Interviewer: The target is a bacterial SnoaL-like domain-containing protein.

Target sequence: MNHEIDRLLARQACLDLVLRAAAFADAGDAQALAQLFAEDGQLQRPGGEVLGGRAAIAAAYSRRPAGRMTRHLVTNTLVELQGPDRASARSQVLLWSCDEADAITPHGRPAQPRQLVGEFDDIFGRSPEGHWLITRRVARFVMYRDLPGT

Starting binder: GIIRALERAAQRTKDAADRPIQAEYDAAMRELDKKFGKHAPMTQERLDADSAVFLVKRKKEREVDAVYDEAIDIIRGNR

Co-folded model of the target and the binder:
């Protein structure tokens, strides 16, 4: 196997995990989100306890406020390979929220006034079957902007 | 003209209905500041609470908006 092709495929797989995690969180699919983690994978949300394992991760994401709609705009992801079965990445996240019950105007739904920039620090592992999974994610908030009330 | 005057009156009625909704939201946000600490780092728990307060405000505002929209339809002869 070409060594450079293997490295490119590994980097792409890790990037795909980051993007899919954001998409599943925004879709409200807590089970699909948890499946992106290793079975004993760990997730720490901002200011929260470490969630150990897929069941804990799925449960936490199932408890989000009903009707909250989000968009996690993930960008600036830098993946670093640390061996054939291990990688890490840092991503920046722009978080917008609104009420799903609002009708879509020509400009979309009214957004929650507080908008946040966060970061993900991710560690990835490759399973014996060759699948890349998130083994640890630490999320934090970095900065915010408050928009005037409407 | 008379239609524009009626539309302005409908807008004033909407604005008056919106003011207590905004006041309730502002008070709830102050209570969250007390509960979590105004200067404490932002956490997922605080964000979820902020979002819940926002969803309540939006629900009430949608109710006001529906009344306003109906009034405008009547004023403009659409109903």
């Amino acid at each position: 196997m070409n060594h450079e092709i293997d490295r490119l495929l590994a980097r792409q797989a890790c990037l795909d995990l980051v993007l899919r995690a954001a998409a599943f969180a925004d879709a409200g699919d807590a089970q699909a989100l948890a499946q992106l983690f290793a079975e004993d994978g760990q997730l720490q949300r901002p200011g929260g306890e470490v969630l150990g394992g897929r069941a804990a991760i799925a449960a936490a994401y199932s408890r989000r406020p009903a009707g909250r709609m989000t968009r996690h705009l993930v960008t600036n992801t830098l993946v670093e390979l640390q061996g054939p079965d291990r990688a890490s990445a840092r991503s920046q996240v722009l978080l917008w929220s609104c009420d799903e019950a609002d009708a879509i105007t020509p400009h979309g739904r009214p957004a929650q006034p507080r908008q946040l920039v966060g970061e993900f620090d991710d560690i990835f592992g490759r399973s014996p079957e060759g699948h890349w999974l998130i083994t640890r994610r630490v999320a934090r908030f970095v900065m915010y902007r408050d928009l005037p009330g409407t | 003209g008379i239609i524009r005057a009626l539309e302005r009156a409908a807008q004033r009625t909407k604005d008056a209905a919106d003011r207590p909704i905004q006041a309730e939201y502002d008070a709830a946000m102050r209570e969250l500041d007390k509960k979590f600490g105004k200067h404490a780092p932002m956490t997922q728990e605080r964000l979820d609470a902020d979002s819940a307060v926002f969803l309540v405000k939006r629900k009430k505002e949608r109710e006001v908006d529906a009344v306003y929209d109906e009034a405008i339809d009547i004023i403009r002869g659409n109903r």

Designer: The structures and binding effects are all computed, not measured, and may be mistaken.

Interviewer: What happens with Thr43Trp and Arg62Gln in the binder?

Designer: The mutant comes out far behind in the prediction. In the parent sequence, loop residue Thr43 rests against target Gly47, while Arg62 on helix 2 forms salt bridges with target Asp99 and Asp102. The mutant cannot be placed reliably, so lost charge pairing and added bulk both remain suspects.

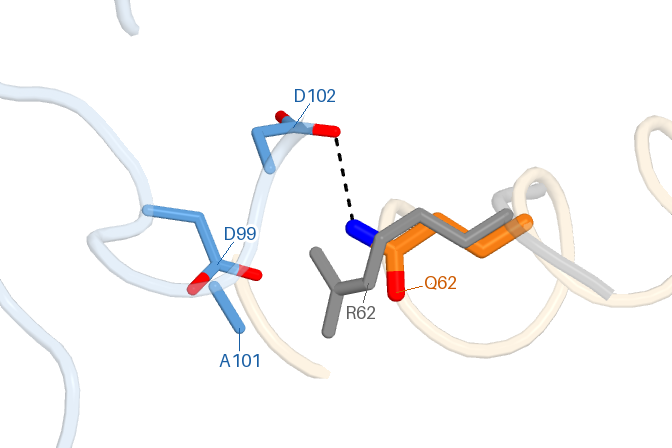
Arg62Gln, with the old side chain gray, the new one orange, and target Asp99, Ala101 and Asp102 blue. Dashes in these pictures mark polar contacts in a single prediction; the description keeps to bonds found in a majority of the models.

Interviewer: What about Tyr25Phe, on helix 1?

Designer: Predicted binding is essentially unchanged. Either ring only grazes target Pro113, suggesting the hydroxyl matters little. Elsewhere, binder Asp50 pairs with target Arg114, but the binder's like-charged Arg46 also approaches it. The parent sequence stays.

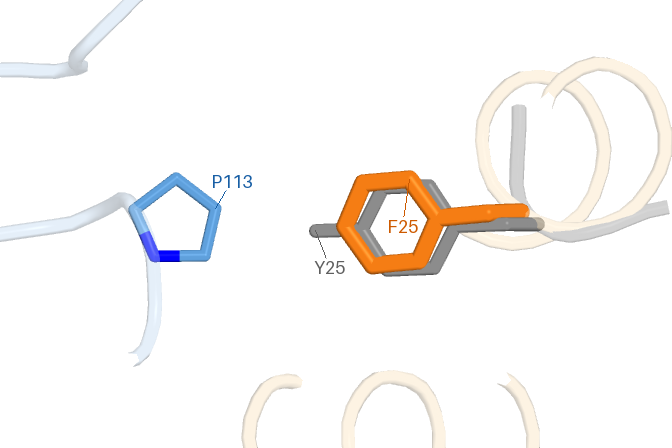
Tyr25Phe beside target Pro113.

Interviewer: And Met42Phe with Asp48Lys?

Designer: That pair underperforms in silico. In the loop, Phe42 keeps methionine's contacts with target Arg114 and Phe141 and adds Leu116. On helix 2, Lys48 loses aspartate's salt bridge to target Arg68 and scarcely reaches Pro65, which may outweigh the extra packing.

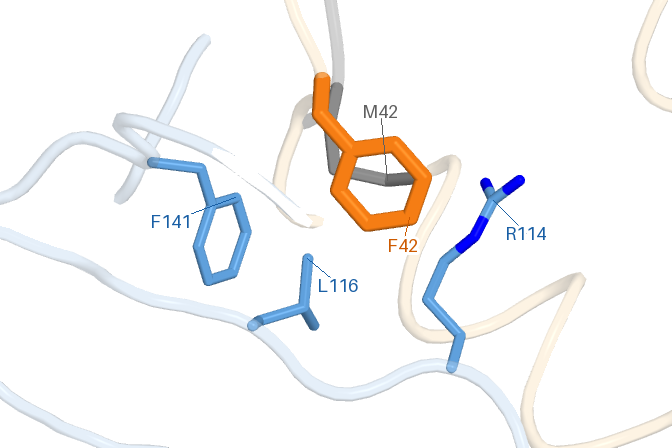
Met42Phe with target Arg114, Leu116 and Phe141.

Interviewer: How do Leu55Glu and Arg58Asn fare?

Designer: They bring a large predicted loss. On helix 2, Leu55 lies against target Gly67, Arg68 and Asp99, and Arg58 pairs with target Asp102. No dependable bound structure emerges, but adding negative charge and removing positive charge plausibly suits this acidic patch poorly.

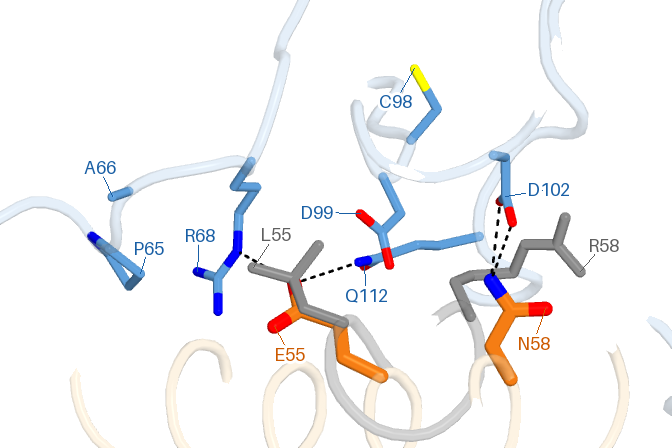
Leu55Glu and Arg58Asn near target Arg68, Asp99 and Asp102.

Interviewer: What about Met42Phe with Ala52Glu?

Designer: This mutant comes out ahead in the prediction and becomes the parent sequence. Phe42 again adds target Leu116, a natural partner for a hydrophobic ring. On helix 2, Glu52 meets target Pro65, whereas alanine had no steady contact. Either substitution could be responsible.

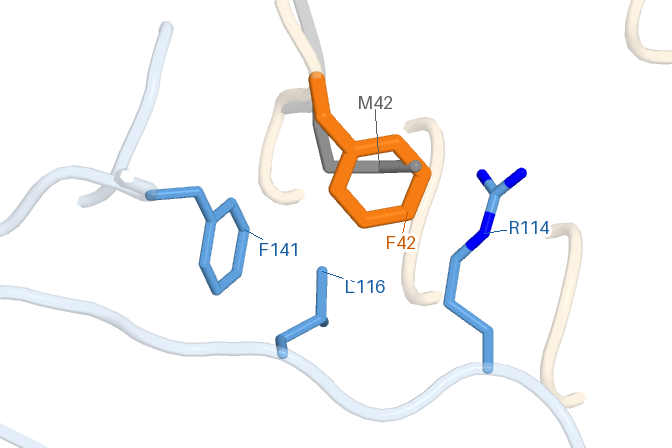
Met42Phe among target Arg114, Leu116 and Phe141.

Interviewer: What do Asp48Glu and Arg62His do?

Designer: They are predicted to diminish binding sharply. Asp48 touches only target Pro65 in this parent sequence; Glu48 keeps that and adds a salt bridge to target Arg45. His62, however, loses arginine's bridges to target Asp99 and Asp102, probably because histidine is shorter and mostly neutral.

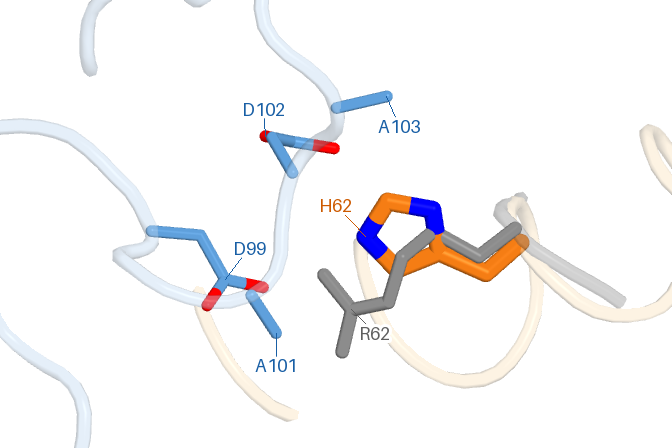
Arg62His with target Asp99, Ala101, Asp102 and Ala103.

Interviewer: And Phe42Ser with Ser51Lys?

Designer: The mutant underperforms badly in silico, with no trustworthy placement. Serine removes the ring that met target Arg114, Leu116 and Phe141. Ser51, on helix 2, hydrogen-bonded to target Arg68 and Gln112, where a long, positive lysine may fit poorly.

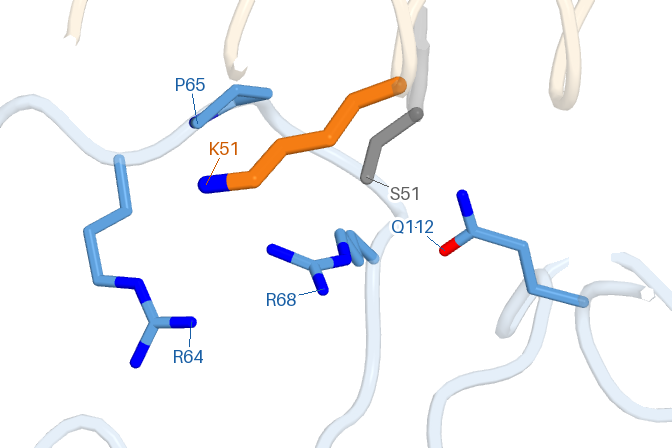
Ser51Lys near target Pro65, Arg68 and Gln112.

Interviewer: How about Asp48Ser and Ser51Thr?

Designer: They come out behind in the prediction. Ser48 still touches target Pro65. Thr51 adds a contact there and keeps the hydrogen bond to target Gln112, but loses the one to Arg68, which also loses touch with binder Leu55. A disturbed fit around that arginine may explain it.

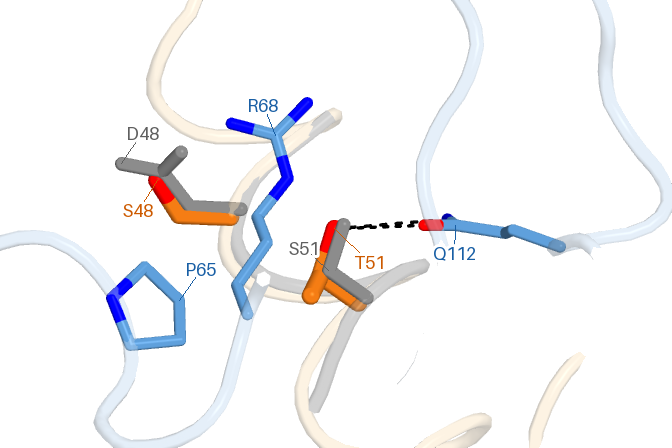
Ser51Thr and Asp48Ser with target Pro65, Arg68 and Gln112.

Interviewer: What follows from Asp50Tyr and Arg58His?

Designer: A large predicted loss. These helix 2 residues formed salt bridges, Asp50 with target Arg114 and Arg58 with target Asp102. Neither replacement is likely to preserve its bridge, though the mutant's position is too uncertain to tell.

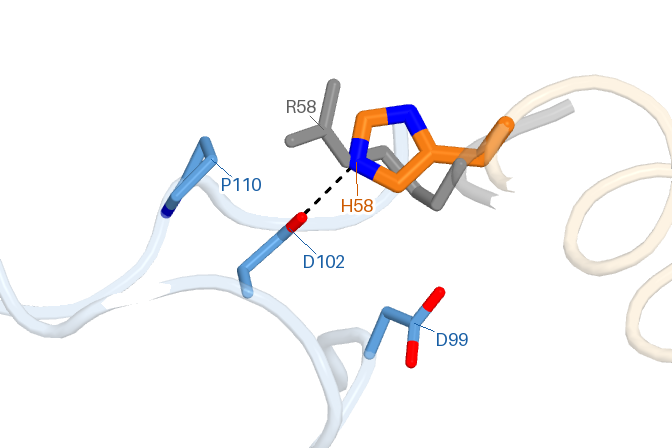
Arg58His near target Asp99, Asp102 and Pro110.

Interviewer: And Glu52Lys alone?

Designer: It comes out level in the prediction, so Glu52 stays. Both side chains lean on target Pro65, which suggests that the sign of the charge matters little here.

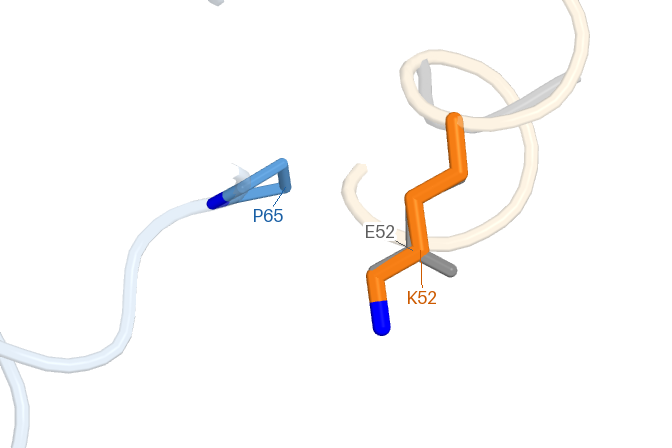
Glu52Lys beside target Pro65.

Interviewer: What about Gln44Met with Leu47Pro?

Designer: Together they are predicted to diminish binding greatly. Early in helix 2, Met44 gains packing against target Pro46 and Phe141 but loses the backbone hydrogen bond to Pro46. Pro47 retains target Leu116 and Phe141 but loses Arg68. Binder Leu55 and Arg58 also shed contacts, so proline may be distorting the helix.

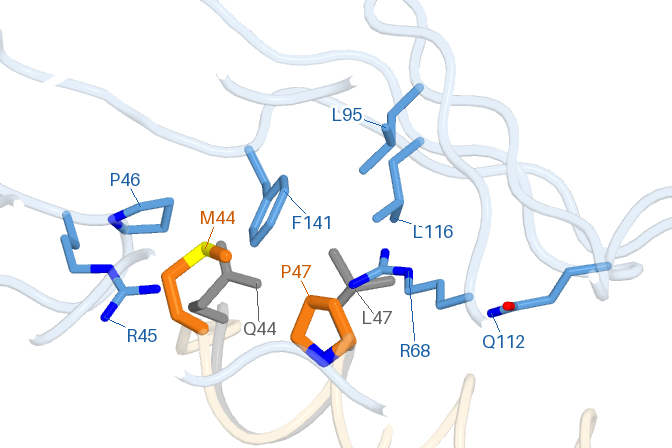
Leu47Pro and Gln44Met with target Pro46, Arg68, Leu116 and Phe141.

Interviewer: How do Arg58Leu and Lys59Gln do?

Designer: They fall far behind in the prediction, without a reliable bound arrangement. Lys59 only brushed target Asp99, whereas Arg58 lay against target Asp99 and Pro110 and paired with Asp102. Losing the arginine seems the likelier cause.

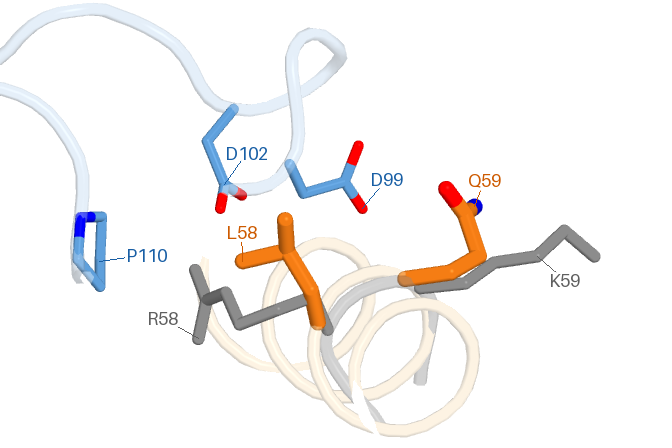
Arg58Leu and Lys59Gln, overlaid on the parent sequence's pose, with target Asp99, Asp102 and Pro110.

Interviewer: And Arg58Glu by itself?

Designer: It underperforms in silico. Glu58 still touches target Asp99, but the salt bridge to Asp102 gives way to neighbouring negative charges. This single substitution supports a preference for positive charge here.

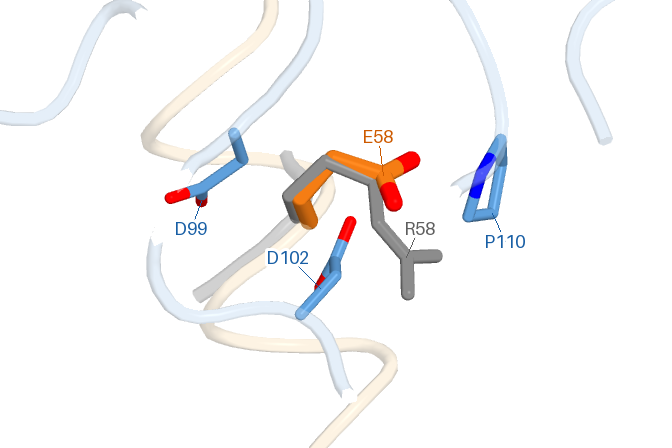
Arg58Glu with target Asp99, Asp102 and Pro110.

Interviewer: What does Phe54Trp do?

Designer: It is predicted to boost binding and joins the parent sequence. On helix 2, both rings lie against target Ala111, Gln112 and Pro113, and tryptophan actually loses Cys98. Its broader face may cover that loop better, but the contacts alone don't explain the gain.

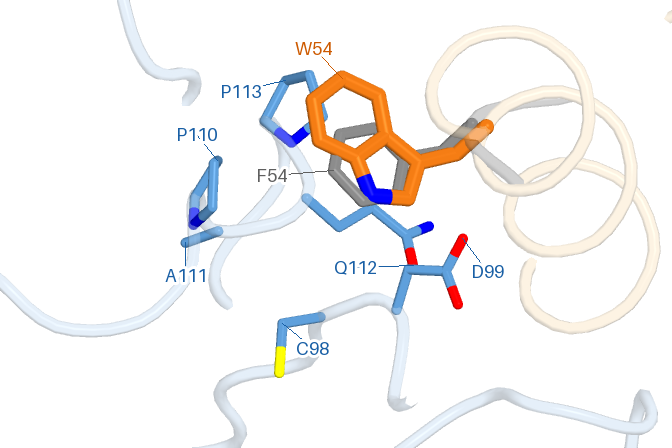
Phe54Trp with target Cys98, Ala111, Gln112 and Pro113.

Interviewer: How about Asp50Tyr with Leu55Phe?

Designer: The predicted loss is large. Asp50 only skims target Gln112 in this parent sequence, while Tyr50 meets target Arg114. Phe55 trades target Gly67 for Cys98. Binder Glu52 gains a salt bridge to target Arg68, but binder Gln44, Leu47 and Asp48 all lose packing, so the bulkier rings may displace the helix.

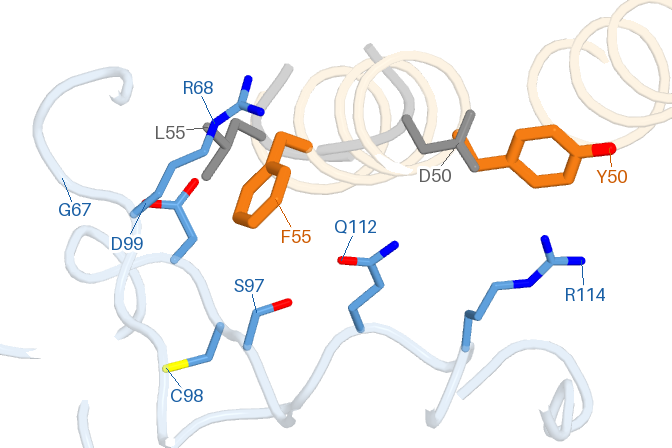
Leu55Phe and Asp50Tyr with target Gly67, Arg68, Cys98 and Arg114.

Interviewer: And Arg62Leu?

Designer: That mutant underperforms severely in silico and has no credible docked position. Leucine cannot make arginine's salt bridges to target Asp99 and Asp102, which suggests they anchor this end of the interface.

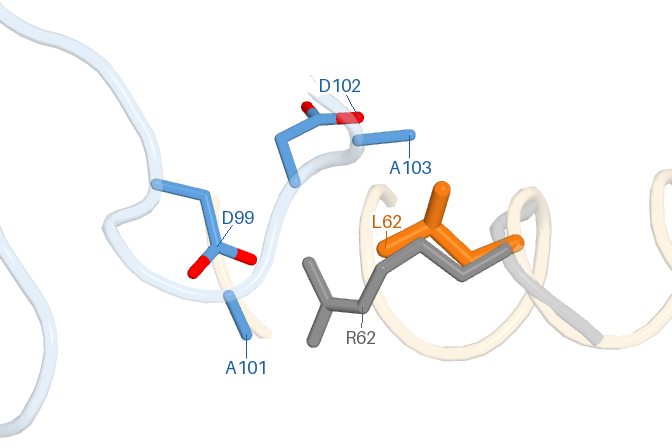
Arg62Leu near target Asp99, Ala101 and Asp102.

Interviewer: What happens with Gln44Asn and Leu47Tyr?

Designer: The mutant outperforms the parent sequence in silico, and both substitutions carry forward. Asn44 preserves the contact with target Arg45 and the backbone hydrogen bond to Pro46. Tyr47 keeps target Arg68, Leu116 and Phe141 and also reaches Leu95. Fuller hydrophobic packing is a plausible reason, though neither substitution appears alone.

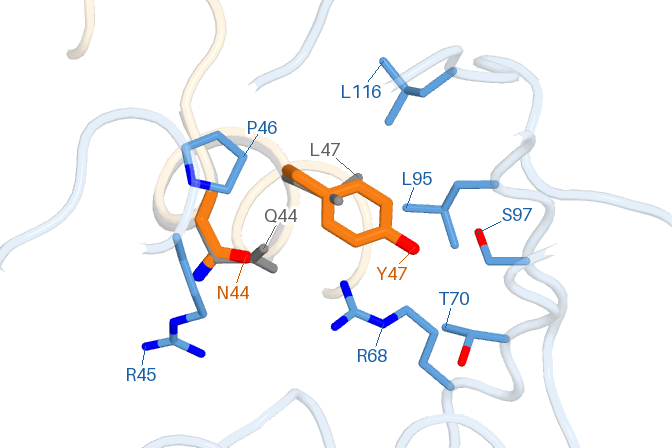
Leu47Tyr and Gln44Asn with target Arg45, Pro46, Arg68, Leu95 and Leu116.

Interviewer: And Asp48Trp?

Designer: It comes out behind in the prediction. In this parent sequence, Asp48 touches target Pro65 and forms a salt bridge with Arg68. Tryptophan spreads over target Arg63, Arg64 and Pro65, and binder Tyr47 gains a hydrogen bond to target Ser97, but these apparently don't make up for the aspartate.

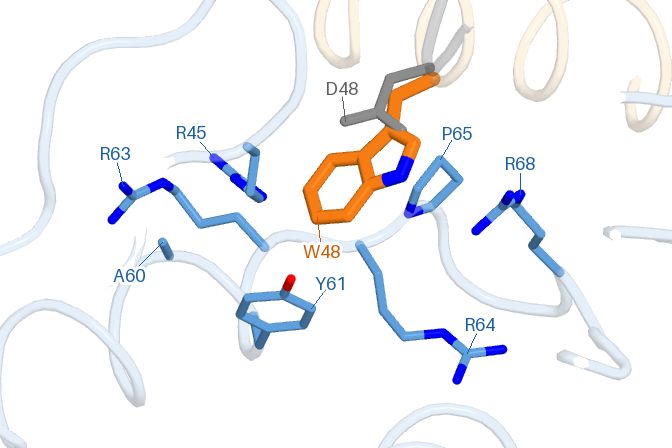
Asp48Trp with target Arg63, Arg64, Pro65 and Arg68.

Interviewer: Which design is best overall?

Designer: The one carrying Met42Phe, Gln44Asn, Leu47Tyr, Ala52Glu and Phe54Trp, which comes out far ahead of the start in the prediction.

Final binder: GIIRALERAAQRTKDAADRPIQAEYDAAMRELDKKFGKHAPFTNERYDADSEVWLVKRKKEREVDAVYDEAIDIIRGNR

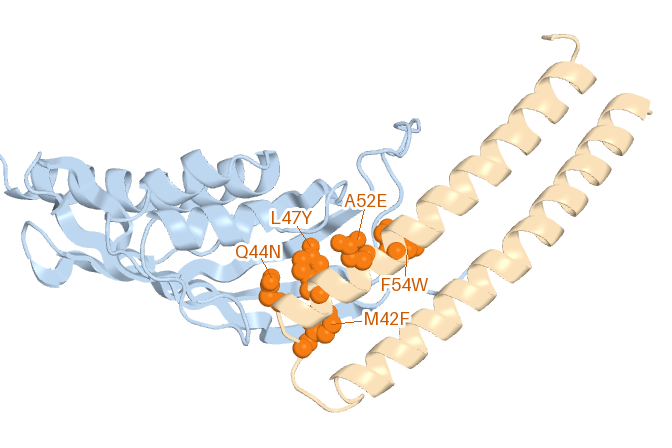
The final complex, with the target pale blue, the binder pale orange and side chains that differ from the start as orange spheres.

Interviewer: What does this target want from a binder?

Designer: The predictions favor an interface carried by helix 2 and the loop before it. Aromatic side chains suit binder positions 42 and 47, against target Leu116 and Phe141, and tryptophan suits position 54, along the target's Ala111 to Pro113 loop. Around target Arg68, they favor the binder's acidic Asp48, small hydrogen-bonding Ser51 and aliphatic Leu55. They also favor arginines at 58 and 62, facing target Asp99 and Asp102, and a backbone hydrogen bond from position 44 to target Pro46. Position 52 tolerates either charge.

The predictions argue against replacing either arginine or Asp48. With less certainty, because the substitutions come in pairs, they also disfavor proline at 47, serine at 42, and extra bulk at 43, 50, 51 or 55.